# Editing a minibinder against bacterial RNA polymerase subunit sigma-24

Target sequence: MDEEINKGDDLRPEHRLNPADANLGELTDEELMLRVQEGSNQAFDILVGRYKGKLYTYIYRLLGNEDDAEEFAQEAFVKAYIHADKYRTVAKFSTWLYTIATNLVRNKVRNVKRRPRMLSTWSDFRSEDEGKWMEIRDDSKRPDDYTERRKLQQLIQEAVEKIPEKYRAAFVLREIDGMSYDEISAVTGLKLGTVRSRINRARSHFKRLIAPVLSADYNFKESK

Starting binder: MDIEEVLIELIFLFVRYDVNLGFIDSYFNSDGVDDDDEILKFFNPNGTKEDAKEFKKALKNIFEKYGLSHEEAKKVLKRLKKII

Backbone model:
């Protein structure tokens, strides 16, 4: 009947649910954002931890500049925090966050100095040890493993930077981040048909840029 | 068969999961199919068994999509490693 009738001594559910904060790491991104909307900074810190590397890498692939990628990633998180009450769970948090970041990159004007200064405080939280993750990670299992990963990642980055800028976001989101066309449409604001055509054109550019590297030695070995 | 398309899909797969190309040598030595624990040795430290299962499934799907025989798959993977 009435929830307030649960005042039987054994039936105080709020009393038994006190350890809910200990389970924040088990929540989905969307559940964490509901807690952020209720004022939980700890829930937001978990989301930053989940996405800071992914978002930095995405922006870096678009711009090819480490300082810009760090600054835009920080600004995207600040905007997500400030506008947390506008988030709606019908959208994935990742889609919403990447939308914010993509808009920041599209609006890249000479006004990068307008970023809030409280990001520098959050940069201390992010640790300088992670600021050079592509070059300084010491958690690789072997030196050969680290070097080969870096070379493959660098090959991709060099090719992506030569794709016309207007095609890069849709291409990276699709081919590298694995997003659906619907998610890319939401992130970029492009119609589905435009998403498809931009990805196709970007793939054509990418294929032409990388084809000499991919085919040259193989053709020598196939020459009989 | 468009070898460049196969190589491009493989590059994206290895980049997405951050898989070391040493996996290719293991693939040759084991005749293709490894258990999840062996595959994980080539992932970054944050890789999970679920990541390894997804990677293995995606790899097989690429080979099936292009109709690659086991020997053709070996040649393409060897070519990918040689590019680096």
């Amino acid at each position: 009947m009435d929830e307030e009738i649960n005042k039987g001594d054994d039936l105080r559910p709020e009393h038994r649910l006190n350890p809910a904060d200990a389970n924040l790491g088990e929540l989905t991104d969307e559940e964490l954002m509901l807690r952020v909307q209720e004022g939980s900074n700890q829930a937001f810190d978990i989301l930053v931890g989940r996405y800071k590397g992914k978002l930095y890498t995405y922006i870096y692939r678009l711009l090819g500049n480490e300082d810009d990628a760090e600054e835009f990633a920080q600004e995207a998180f600040v905007k997500a925090y400030i506008h947390a009450d506008k988030y709606r769970t019908v959208a994935k948090f990742s889609t919403w966050l990447y939308t914010i970041a993509t808009n920041l990159v599209r609006n890249k004007v000479r006004n990068v100095k307008r970023r809030p200064r409280m990001l520098s405080t959050w940069s201390d939280f992010r640790s300088e040890d992670e600021g050079k993750w592509m070059e300084i990670r010491d958690d690789s299992k072997r030196p050969d493993d680290y070097t080969e990963r870096r070379k493959l990642q660098q090959l991709i980055q060099e090719a992506v930077e030569k794709i016309p800028e207007k095609y890069r976001a849709a291409f990276v989101l699709r081919e590298i981040d694995g997003m659906s066309y619907d998610e890319i449409s939401a992130v970029t604001g492009l119609k589905l048909g435009t998403v498809r055509s931009r990805i196709n054109r970007a793939r054509s550019h990418f294929k032409r840029l990388i084809a000499p590297v991919l085919s040259a030695d193989y053709n020598f070995k196939e020459s009989k | 068969m468009d070898i460049e398309e196969v190589l491009i899909e493989l590059i994206f797969l290895f980049v997405r999961y951050d898989v070391n190309l040493g996996f290719i040598d293991s693939y040759f030595n084991s005749d293709g199919v490894d258990d999840d624990d062996e595959i994980l040795k080539f992932f970054n430290p944050n890789g999970t068994k679920e990541d390894a299962k997804e990677f293995k499934k995606a790899l097989k799907n690429i080979f099936e999509k292009y109709g690659l025989s086991h020997e053709e798959a070996k040649k393409v993977l060897k070519r990918l490693k040689k590019i680096i």

The binder's first helix lay against a hydrophobic patch formed by target Leu152, Ile156, Phe171, Ile176, Phe206, Ile210 and Leu214. Target Arg203 and Lys207 lay toward the start of that helix, and Asp145, Glu148 and Arg149 beyond its end. Below, residues numbered up to 84 are the binder's, and higher numbers are the target's.

All structures and binding changes came from computer prediction, not from lab measurements.

## Design 1: Phe42 to Met

The predicted consequence of methionine in place of Phe42 was preserved binding. In helix 3, Phe42 had hydrogen-bonded through its backbone to target Arg149. Methionine made no lasting contact, suggesting that bond was dispensable. The edit was not kept.

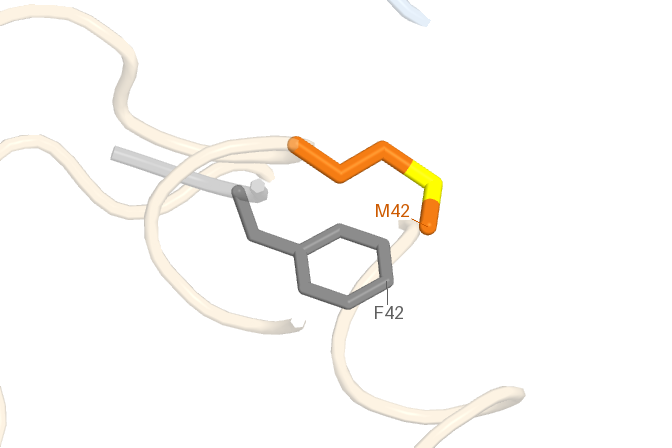
Methionine in place of Phe42, old side chain gray and new orange; target residues, blue in close-ups, are too distant to appear here. Each close-up shows one of several predicted models, with close polar atoms joined by dashes; the text counts only contacts that most of the models share.

## Design 2: Arg16 to His, Ile83 to Tyr

With histidine in place of Arg16 and tyrosine in place of Ile83, the binder was predicted to hold the target more loosely. In helix 1, position 16's hydrogen bond moved from the backbone of target Glu175 to that of Ile176. In helix 5, the bulkier Tyr83 reached Val213 as well as Leu214, while binder Ile8 lost Leu214. Either edit could have been responsible, and both were dropped.

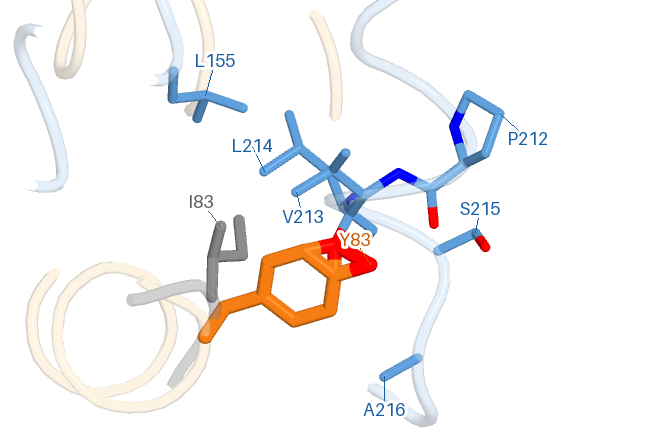
Tyrosine in place of Ile83, with target Val213 and Leu214.

## Design 3: Asn44 to Tyr

In a word, the prediction for tyrosine in place of Asn44 was neutral. The loop asparagine had only grazed target Arg149. The ring rested against it, but Phe42 lost its bond to that arginine, possibly an even trade. The starting design stayed.

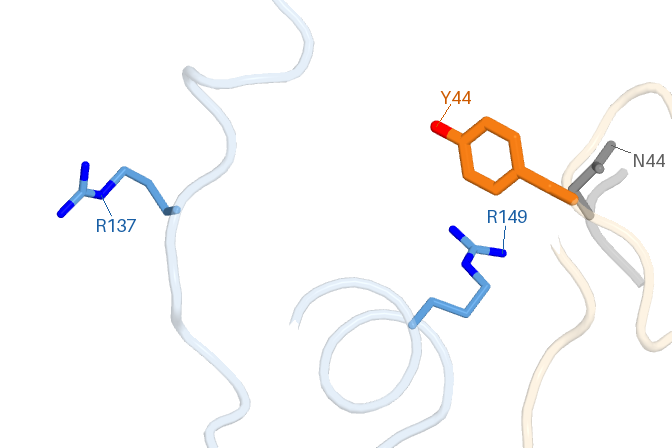
Tyrosine in place of Asn44, with target Arg137 and Arg149.

## Design 4: Phe14 to Met

With methionine in place of Phe14, the target was expected to be bound about as well as by the best design so far. This flexible helix 1 side chain settled against target Leu152, which the ring had barely reached. The extra packing brought no clear benefit, and the edit was left out.

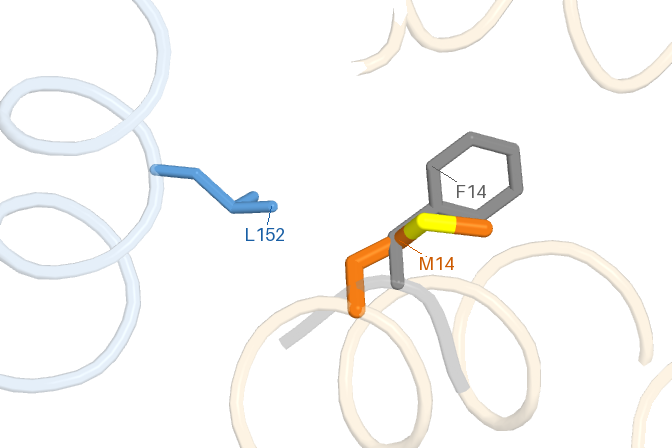
Methionine in place of Phe14, with target Leu152.

## Design 5: Glu9 to Asp

With aspartate in place of Glu9, modelled binding appeared enhanced. The glutamate in helix 1 had no stable partner, whereas aspartate formed a salt bridge with target Arg203. Binder Glu5 and Ile8 also gained contacts with that arginine. Since the charge was unchanged, I suspect the shorter side chain positioned it better. This became the best design so far.

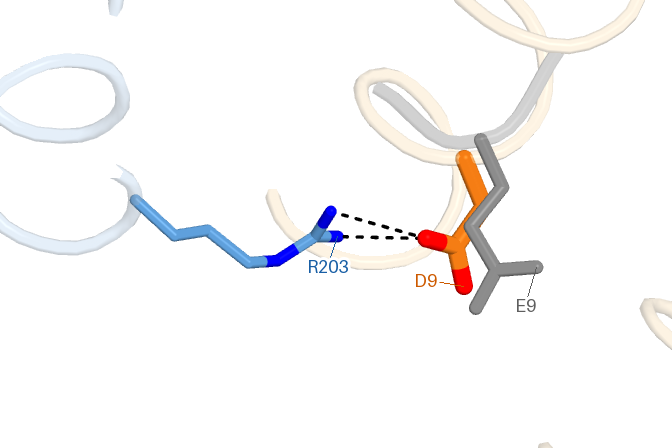
Aspartate in place of Glu9, with target Arg203.

## Design 6: Leu21 to Lys, Phe43 to Leu

Lysine in place of Leu21 and leucine in place of Phe43 preserved predicted binding. In helix 2, lysine turned a glancing contact with target Glu148 into a salt bridge. However, loop position 43 and Phe42 lost touch with Arg149, and Asn20 lost contacts with Asp145, perhaps cancelling the gain. The pair was set aside.

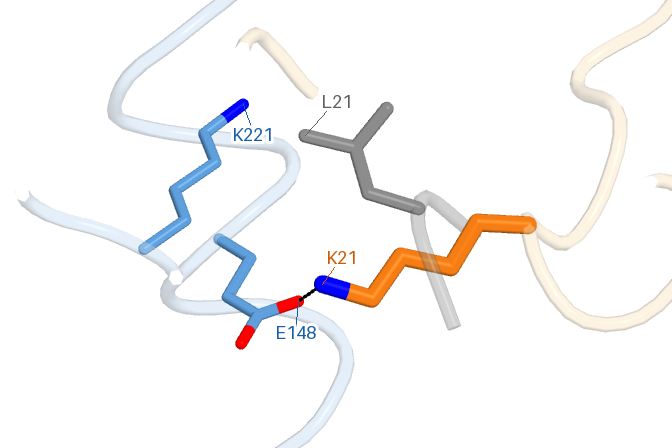
Lysine in place of Leu21, with target Glu148 and Lys221.

## Design 7: Phe43 to Leu

Given only leucine in place of Phe43, the binder was predicted to bind as before. A faint contact with target Arg149 became a hydrogen bond from the leucine's backbone, while Asn20 lost its bond to the Asp145 backbone and Pro45 left Lys141. The edit was not carried forward.

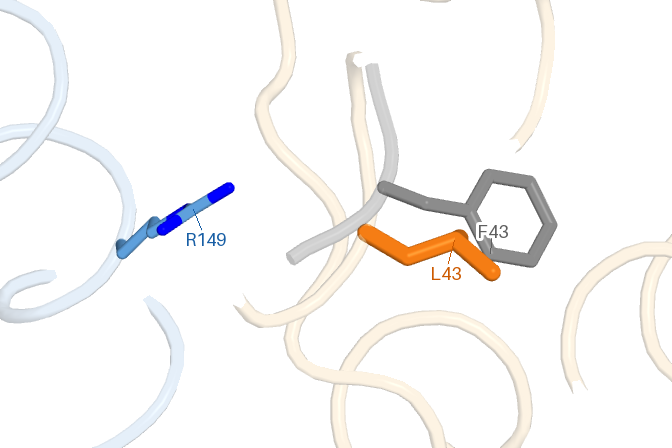
Leucine in place of Phe43, with target Arg149.

## Design 8: Val15 to Ala, Phe43 to Ile

My word for the computed effect of alanine in place of Val15 and isoleucine in place of Phe43 would be neutral. In helix 1, alanine gave up valine's packing against target Leu152 and Ile156, and its backbone bonded to Gln153. Ile43 lost the faint Arg149 contact. The contacts did not explain why losing packing cost so little. Neither edit was kept.

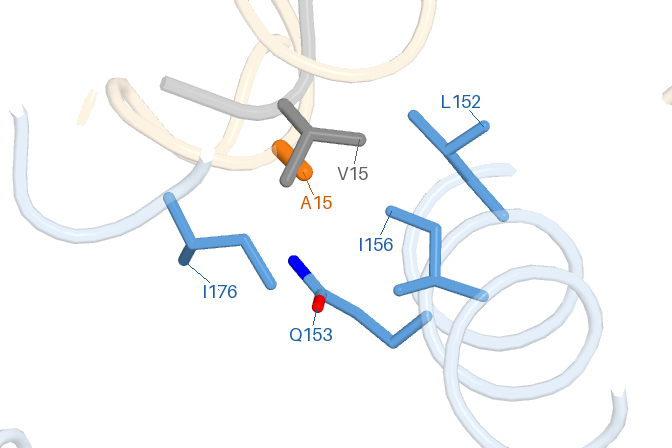
Alanine in place of Val15, with target Leu152, Gln153, Ile156 and Ile176.

## Design 9: Arg16 to Glu, Phe42 to Ala

With glutamate in place of Arg16 and alanine in place of Phe42, the target was predicted to be bound far worse than by the best design so far. Arginine had bonded to the target's Glu175 backbone and leaned on Gly178, whereas glutamate merely brushed Ile176. Ala42 lost the Arg149 bond, but so had Met42 without penalty. I therefore suspect the negative charge placed near target Glu175 and Asp177, though neither edit was tested alone. Both were discarded.

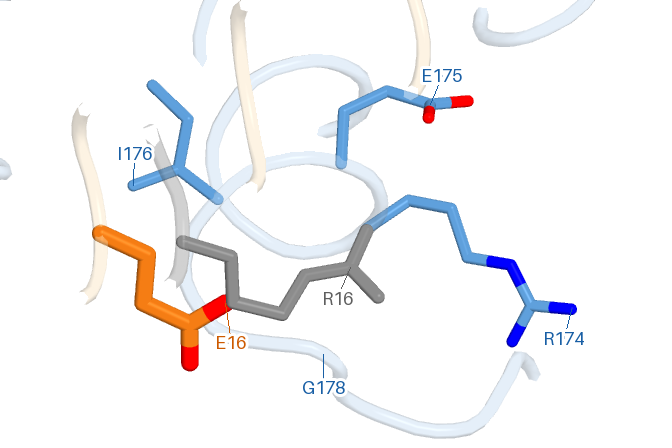
Glutamate in place of Arg16, with target Arg174, Glu175, Ile176 and Gly178.

## Design 10: Phe43 to Tyr, Lys82 to Arg

With tyrosine in place of Phe43 and arginine in place of Lys82, computed binding appeared unaffected. Tyrosine lost the marginal contact with target Arg149, and position 82 in helix 5 had no steady partner before or after. Binder Leu21 gained packing on Glu148 while Asn20 lost it on Asp145. Neither edit was retained.

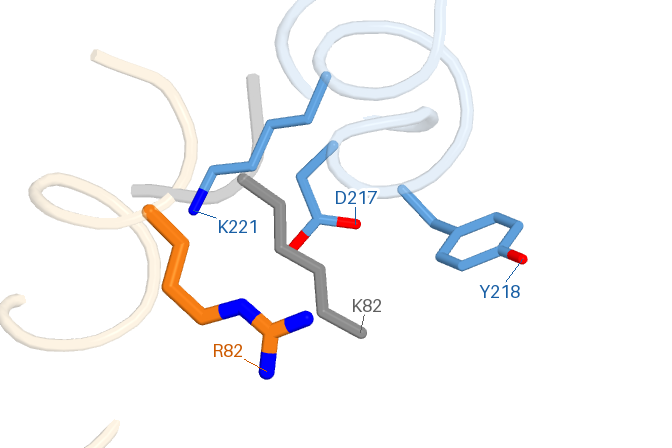
Arginine in place of Lys82, with target Asp217, Tyr218 and Lys221.

## Design 11: Glu4 to Arg, Glu5 to Arg

The predicted consequence of arginine in place of both Glu4 and Glu5 was greatly weakened binding. Early in helix 1, Glu5 had formed salt bridges with target Arg203 and Lys207, and Glu4 had contacted Lys207, Leu214 and Ser215. Of these, only the Leu214 contact survived, and binder Asp2 and Ile8 also lost Lys207. Repulsion between positive charges was the likely cause. The pair was rejected.

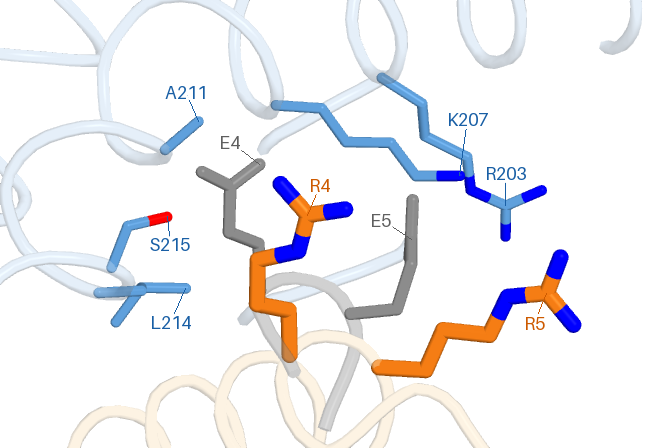
Arginines in place of Glu4 and Glu5, with target Arg203, Lys207, Leu214 and Ser215.

## Design 12: Phe12 to Leu, Leu21 to Lys

Once it had leucine in place of Phe12 and lysine in place of Leu21, the binder was predicted to bind more tightly. In helix 1, the smaller Leu12 lost target Ile156 but still nestled against Phe171, Glu175, Ile176 and Phe206. Lys21 replaced a slight touch on Glu148 with packing and a salt bridge. Binder Arg16 exchanged its Glu175 bond for contact with Asp177.

Lys21 had been neutral alongside Leu43, which hinted at Leu12 or the combination, but Leu12 was never tried alone. Both edits were carried forward.

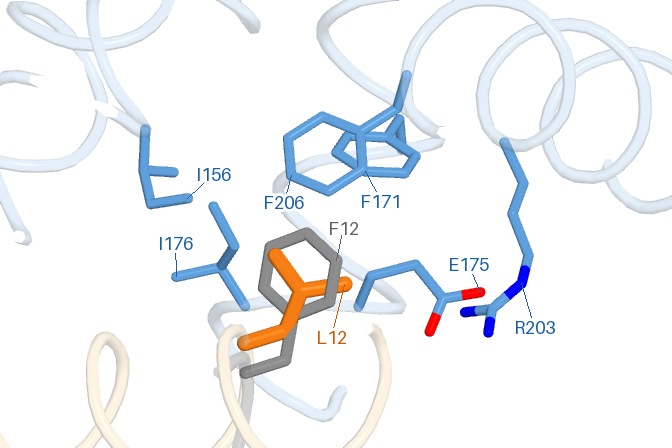
Leucine in place of Phe12, with target Ile156, Phe171, Glu175, Ile176 and Phe206.

## Design 13: Asn20 to Ser, Asn44 to Gly

Summed up in a word, the prediction for serine in place of Asn20 and glycine in place of Asn44 was better. Asn20 had by now rested only on target Arg149, while serine also reached Asp145. Gly44 skimmed Arg149 as asparagine had, and binder Arg79 regained a hydrogen bond to the Leu214 backbone. Smaller residues may have let these loops settle, though their contributions could not be separated. Both were kept.

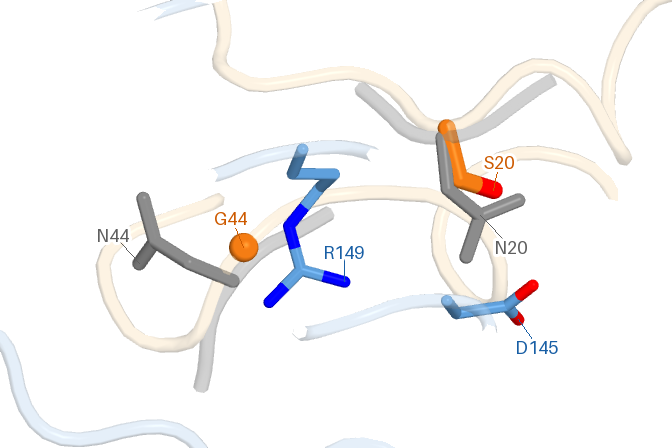
Serine in place of Asn20 and glycine in place of Asn44, with target Asp145 and Arg149.

## Design 14: Glu5 to Phe, Asp9 to Leu

With phenylalanine in place of Glu5 and leucine in place of Asp9, expected binding fell far below that of the best design so far. Both acids had paired with target Arg203, and Glu5 with Lys207 too. Phe5 hardly reached Lys207, Leu9 found no partner, and Glu4 lost its own salt bridge. No positive charge was added, so losing the acids apparently sufficed. Both edits were dropped.

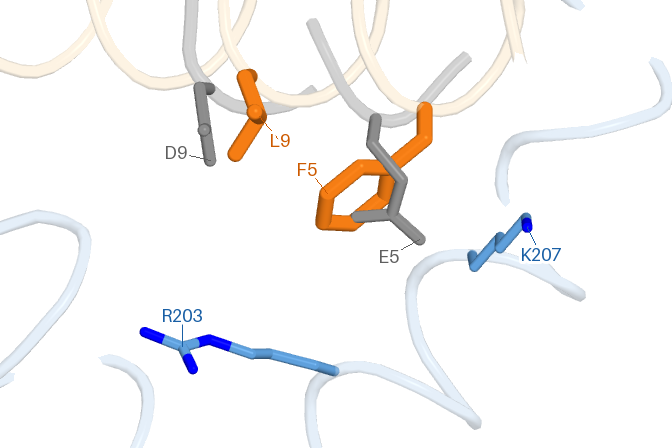
Phenylalanine in place of Glu5 and leucine in place of Asp9, with target Arg203 and Lys207.

## Design 15: Ile11 to Leu, Asp18 to Asn

With leucine in place of Ile11 and asparagine in place of Asp18, modelled binding appeared unchanged. In helix 1, position 11 traded packing on target Ile156 for light contacts with Leu152, Ile210 and Leu214. In the following loop, Asn18 still lay against Arg149 and bonded to Gln153, but lacked the Arg149 salt bridge, which thus seemed nonessential. Neither edit was adopted.

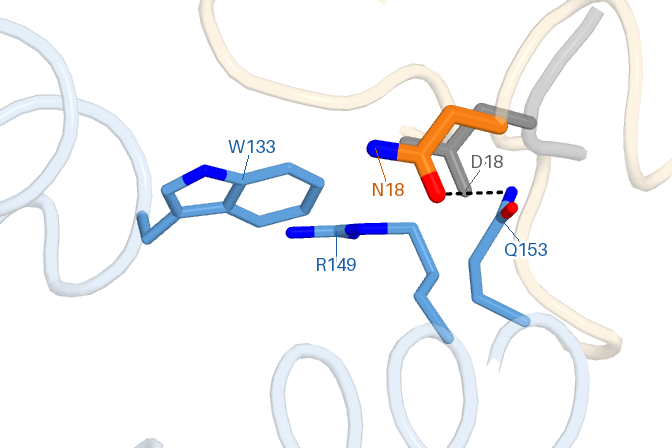
Asparagine in place of Asp18, with target Trp133, Arg149 and Gln153.

## Design 16: Lys21 to Arg

Arginine in place of Lys21 preserved predicted binding. Both positive side chains lay against target Glu148 and formed a salt bridge with it. Binder Leu7 and Arg79 lost contacts with Leu214 at no evident cost. Lysine stayed.

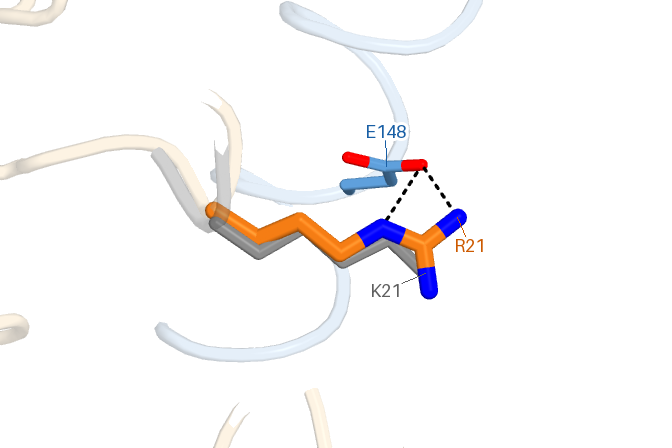
Arginine in place of Lys21, with target Glu148.

## The final design

Design 13 was the overall best, with a confidently modelled interface and far better predicted binding than the start. It carried aspartate in place of Glu9, leucine in place of Phe12, serine in place of Asn20, lysine in place of Leu21 and glycine in place of Asn44.

Final binder: MDIEEVLIDLILLFVRYDVSKGFIDSYFNSDGVDDDDEILKFFGPNGTKEDAKEFKKALKNIFEKYGLSHEEAKKVLKRLKKII

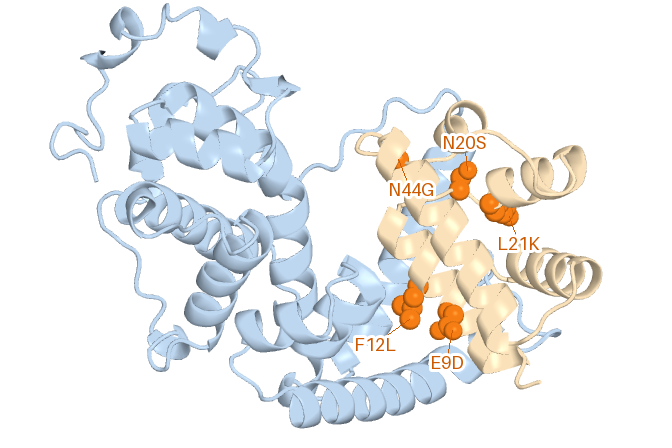
The final complex, target pale blue and binder pale orange, with side chains that differ from the start as orange spheres.

## What this target wants from a binder

The predictions most clearly favored acids at binder positions 4, 5 and 9, facing target Arg203 and Lys207, with aspartate preferred to glutamate at 9. Beside them, hydrophobic Leu7, Ile8, Ile11, Leu12 and Val15 covered the nonpolar patch, supported by Ile83 and Ile84.

Further along, the favored design had arginine at 16 against target Ile176 and Asp177, a polar residue at 18 for Gln153, small loop residues at 20 and 44, and a positive side chain at 21 for Glu148. Most of that evidence came from paired edits.

The predictions argued against making the acidic cluster positive or hydrophobic and, less certainly, against replacing Arg16. Edits at 14, 42 and 43 offered no predicted gain, even when they added a contact.